# Substitutions in a nanobody against a CENP-V/GFA domain protein

The target, a CENP-V/GFA domain-containing protein from a Rhodospirillaceae bacterium: MTDSRTGRCQCKAVDYEFTGLPRTVHACHCSECQKRSGSAFGLTMVVGKDSFVLNGKLTTYVRVSDSGQRVTAYFCPMCGSPIYGELERFPDIVAIRPGTLDDTSWFKPERHIWTSSAQNWFEFPEGCEGLPKGRW

The starting nanobody: EVQLQESGGGLVQAGGSLRLSCAASGSIYSHGSMGWYRQAPGKQREVVAVIYAPDYTLYVDSVKGRFTISRDNAKNTVYLQMNSLKPEDTAVYYCNVPSYYDPFDFEWGKGTLVTVSS

The site combines target strands, including T24, H26, V46 and R111, with loops carrying L21, F90, W106, E110 and W136. Numbering is sequential along each chain, without antibody conventions. All structures and outcomes here are computed, and none is measured. Each design is compared with the parent sequence, the best so far. Residues belong to the nanobody unless marked as the target's.

## S30→T and A53→M

S30 in CDR1 grazes target E129, and A53 in CDR2 rests against target E110. What do larger side chains do here?

Prediction: The design ranks lower. T30 makes no lasting contact, and M53 only brushes target P109, E110 and G127, so the added bulk seems to find little to grip.

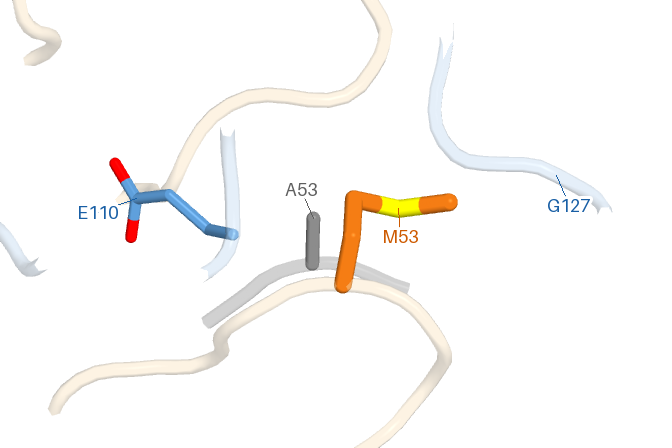
A53→M near target E110 and G127, with the old side chain gray, the new one orange and target residues blue. These views use one predicted model apiece and draw its polar contacts as dashes; some don't hold up in repeat predictions, and the text doesn't count them.

## Y29→S and G32→N

In CDR1, Y29 lies against target R111 and E129, hydrogen-bonding to the latter's backbone, while G32 skims target E110. How do two small polar residues compare?

Prediction: The ranking is essentially unchanged, and the parent sequence stays. S29 hydrogen-bonds to target E129 and N32 to target R111, perhaps offsetting the lost aromatic packing.

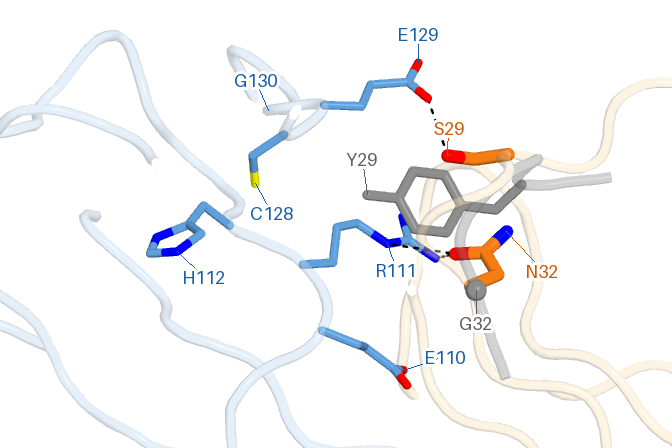
Y29→S and G32→N beside target E110, R111 and E129.

## A53→V and P103→L

A53 touches target E110, and P103 in CDR3 sits against target H26 and I113. Do branched hydrophobic residues suit these places?

Prediction: The pair comes out behind. V53 still touches target E110, while L103 keeps target I113 but trades H26 for R111. H31, S33 and Y100 lose contacts, suggesting a disturbance that spreads.

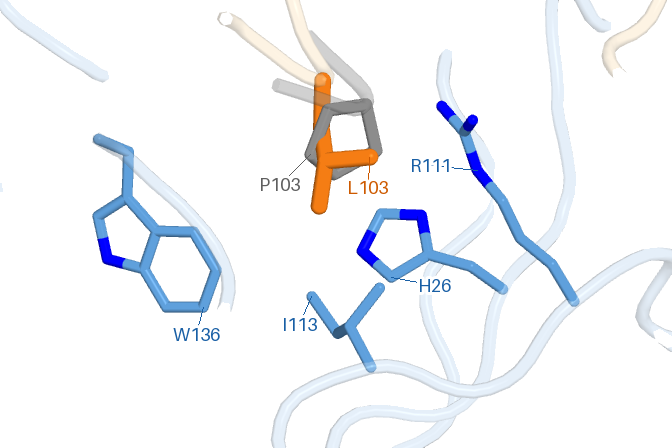
P103→L among target H26, R111, I113 and W136.

## S33→Y

S33 in CDR1 hydrogen-bonds to the backbone of target R23, and through its own backbone to target E110. What if its hydroxyl sits on an aromatic ring?

Prediction: The substitution is predicted to be severely damaging. No reliable binding arrangement emerges, plausibly because tyrosine cannot fit where serine approaches the target backbone.

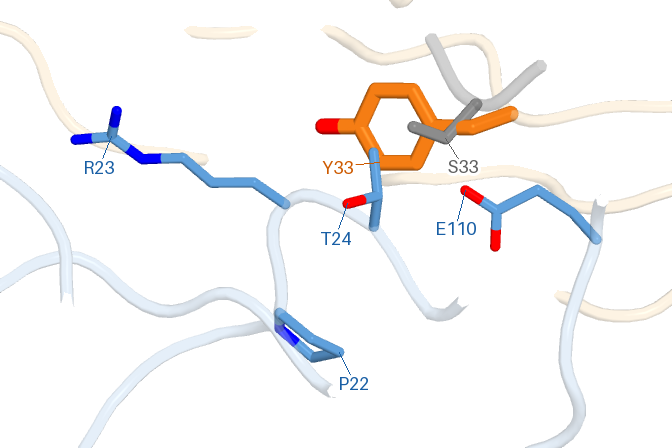
S33→Y near target P22, R23, T24 and E110.

## Y59→F and Y101→V

Y59 in CDR2 grazes target L21, and Y101 in CDR3 grazes target G134 and R135. Does changing such peripheral tyrosines matter?

Prediction: This design ranks lower, and its placement on the target is uncertain. The tyrosines' faint contacts do not explain why.

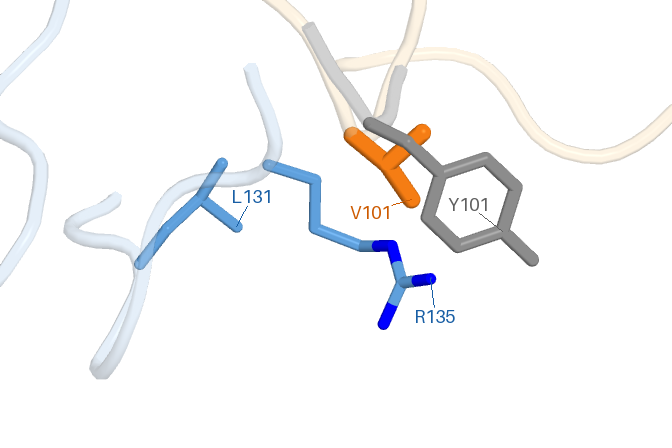
Y101→V near target L131 and R135.

## H31→I and D102→N

H31 in CDR1 touches target E129. D102 in CDR3 forms a salt bridge with target R89 and lies against target F90 and W136. How does a less polar pair fare?

Prediction: It comes out ahead and becomes the parent sequence. I31 keeps the contact with target E129. N102 gives up the salt bridge but retains the aromatic packing, and both it and Y101 hydrogen-bond to the backbone of target R135. A neutral amide may suit these aromatic surroundings, although either substitution could be responsible.

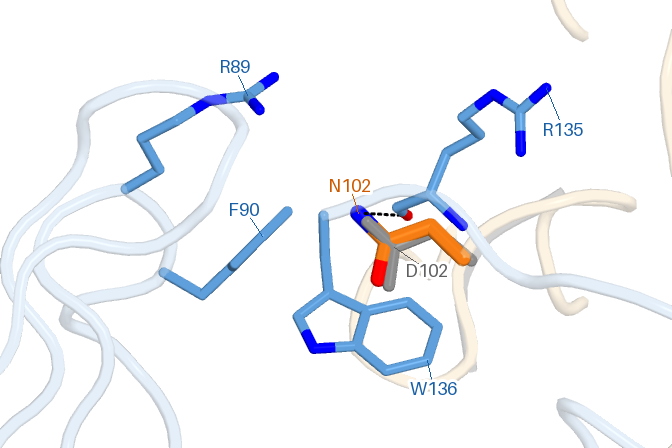
D102→N among target R89, F90, R135 and W136.

## S33→R and N102→E

S33 now contacts target R23, T24 and E110, while N102 meets target F90, R135 and W136. What happens when both become charged?

Prediction: The modelled interaction gets much weaker. R33 bonds to the backbone of target P22 and R23, and E102 forms a salt bridge with target R89, but the nanobody shifts and Y52 loses target P22. Accommodating the long arginine may cost more than these bonds return.

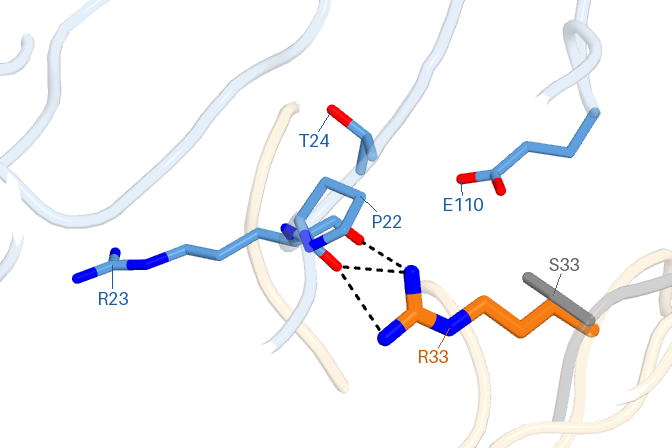
S33→R near target P22, R23, T24 and E110, with the old binder laid onto the new pose.

## G32→L and Y56→I

G32 lightly touches target E110. Y56 in CDR2 hydrogen-bonds to the backbone of target W106 and leans on target K108. How do aliphatic side chains serve here?

Prediction: The design falls far behind, with no dependable docking arrangement. Isoleucine lacks tyrosine's hydroxyl, and leucine may crowd CDR1; either could contribute.

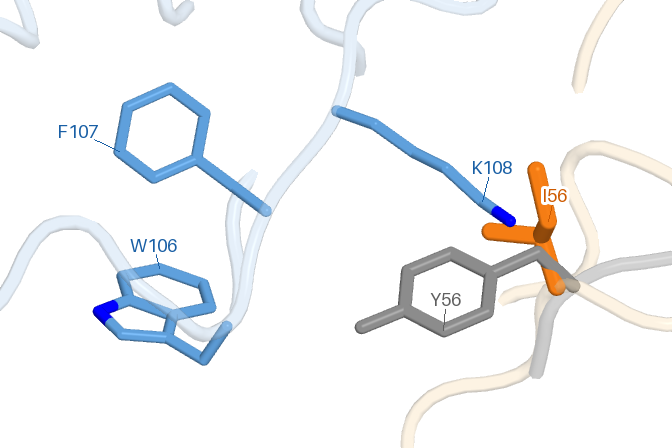
Y56→I near target W106, F107 and K108, with the variant laid onto the earlier design's pose.

## P98→N

P98 in CDR3 makes only glancing contact with target R111. What does exchanging its ring for an amide do?

Prediction: The nanobody is predicted to bind much more tightly, and this becomes the parent sequence. N98 nestles against target T24 and hydrogen-bonds to target R111, while the P103 backbone gains a bond to target T24. These polar links, beyond proline's abilities at position 98, apparently outweigh S33's lost contacts with target T24 and E110.

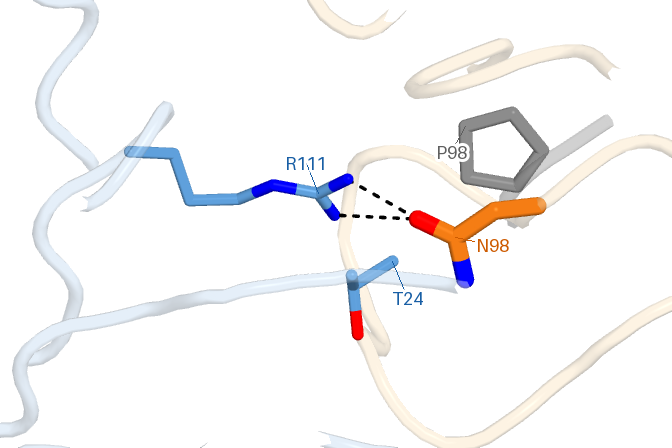
P98→N beside target T24 and R111.

## N98→S and N102→D

N98 bridges target T24 and R111, and N102 rests on target W136. Are the two amides replaceable?

Prediction: The modelled interaction gets weaker. S98 keeps the bond to target R111 but no longer reaches T24, and D102 stays on target W136 without a salt bridge. Shorter reach, an unpaired charge or both may be the cause.

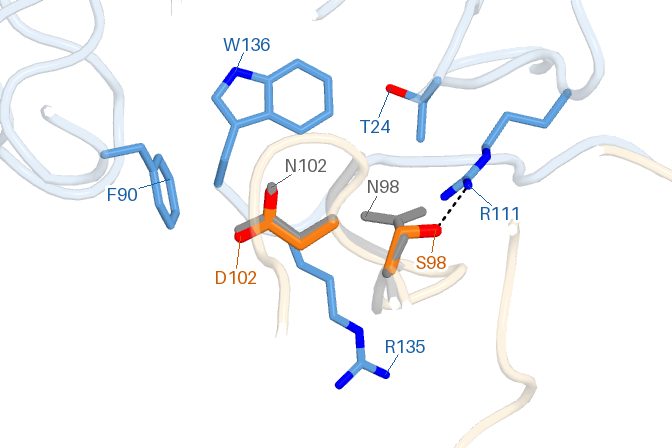
N98→S and N102→D with target T24, F90, R111, R135 and W136.

## L58→I and P103→Y

L58 in CDR2 lies against target L21 and W106. P103 touches target H26, I113 and W136, and its backbone bonds to target T24. What follows from reshaping both?

Prediction: The design ranks far lower. I58 keeps the same partners, but Y103 loses target T24 and W136 while picking up R111. N98 and S99 also lose contacts, suggesting that the large ring unsettles CDR3, though I58 may contribute.

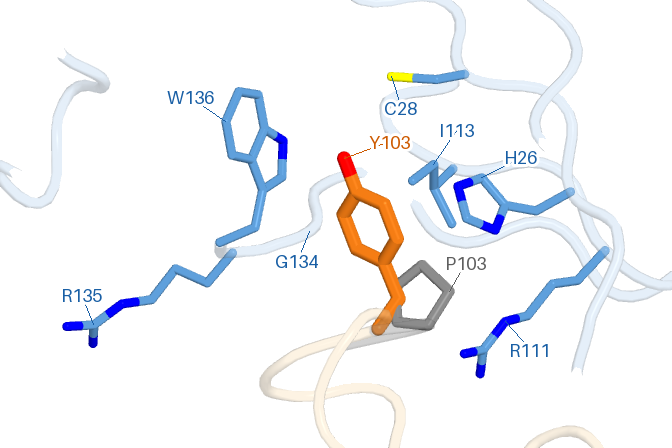
P103→Y among target H26, R111, I113 and W136.

## Y29→S and D55→G

In this parent sequence, neither Y29 nor D55 in CDR2 has a persistent target contact. What does trimming them do?

Prediction: The pair is predicted to be tolerated, ranking about level, and is not carried forward. Neither new residue engages the target, and small gains at A53, P54 and D61 bring no net advantage.

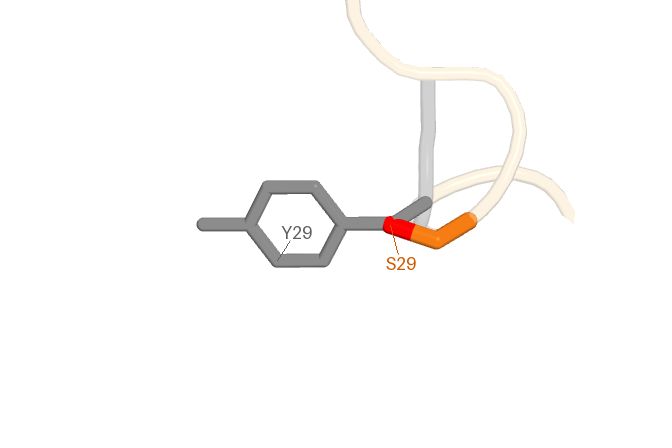
Y29→S, with no target residue close enough to be drawn.

## L58→W

L58 meets target L21 and W106. How does a larger hydrophobic surface fare there?

Prediction: Binding is predicted to be much weaker. W58 touches the same residues, but framework V60 loses target L21, suggesting that the indole pushes its neighbour away.

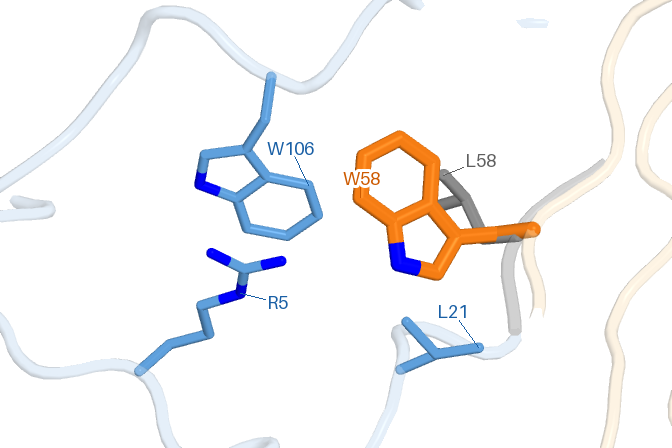
L58→W near target R5, L21 and W106.

## M34→V and A53→L

Neither M34 in CDR1 nor A53 now touches the target consistently. What comes of shrinking one and enlarging the other?

Prediction: The combination is predicted to be advantageous and becomes the parent sequence. V34 makes no steady contact, while L53 lies against target R111 and E129 and bonds through its backbone to target E110. Leucine may cover the nonpolar stems of these charged residues. Methionine and valine did not reach them, but had different companion substitutions and an earlier parent sequence, and V34 could also help indirectly.

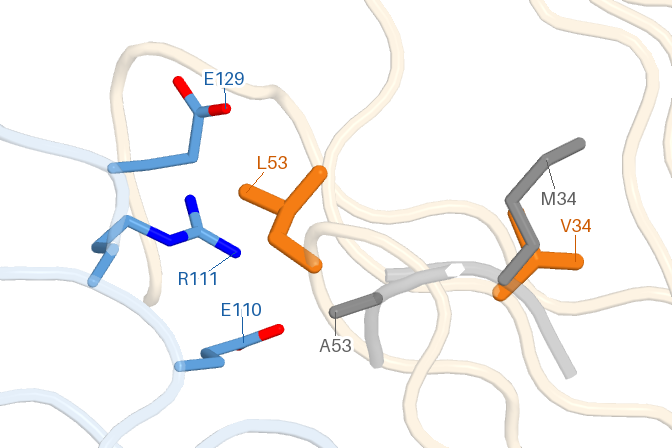
A53→L and M34→V with target E110, R111 and E129.

## S33→M

S33 retains its hydrogen bond to the backbone of target R23. How does a flexible, nonpolar side chain compare?

Prediction: The design comes out far behind. M33 lies against target R23 and T24, but the hydrogen bond disappears, L53 loses target R111 and F104 loses target T44. As with tyrosine and arginine, the space seems too tight.

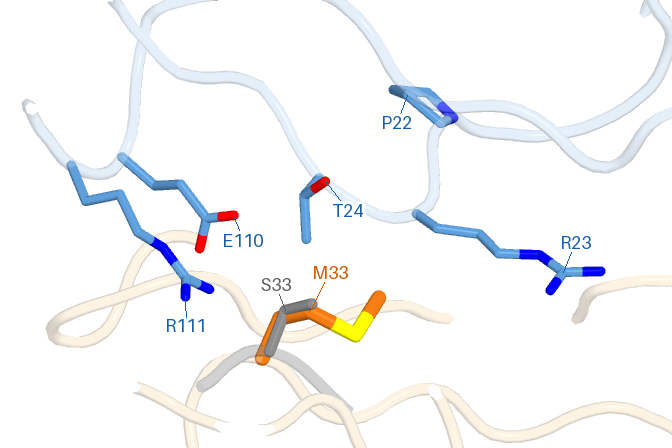
S33→M near target P22, R23, T24, E110 and R111.

## What this target wants from a binder

The best design carries H31→I, M34→V, A53→L, P98→N and D102→N, and ranks far above the start, with a confidently modelled interface.

Its sequence: EVQLQESGGGLVQAGGSLRLSCAASGSIYSIGSVGWYRQAPGKQREVVAVIYLPDYTLYVDSVKGRFTISRDNAKNTVYLQMNSLKPEDTAVYYCNVNSYYNPFDFEWGKGTLVTVSS

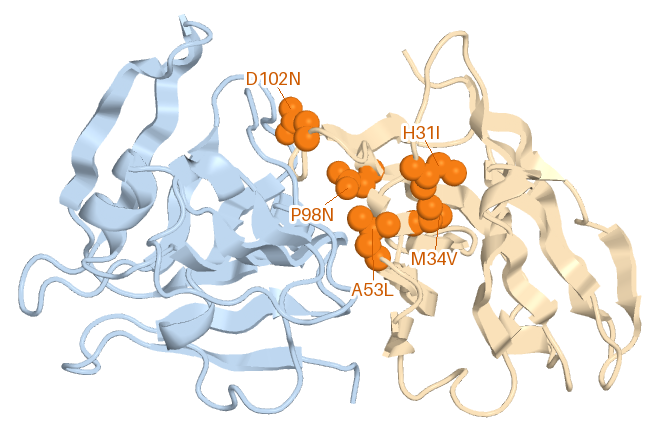
The final complex, with the target pale blue, the nanobody pale orange and side chains that differ from the start as orange spheres.

The modelled interface centres on CDR3. F104 sits among target H26, T44, V46, L87, F90, I93 and W136, with F106 alongside, while V47, V50, L58 and V60 surround target L21. Y52 and Y56 bond to the target backbone. Of these positions, only 56 and 58 were varied.

Single substitutions give the clearest advice: the predictions favor asparagine at 98 to span target T24 and R111, a small hydrogen-bonding serine at 33, and leucine over tryptophan at 58. Paired substitutions more tentatively favor leucine at 53, tyrosine at 56, neutral asparagine at 102 and compact proline at 103. Position 29 appears permissive.

The predictions argue against added bulk at 33, 58 and probably 103, and against pursuing a salt bridge to target R89 at the expense of the surrounding fit.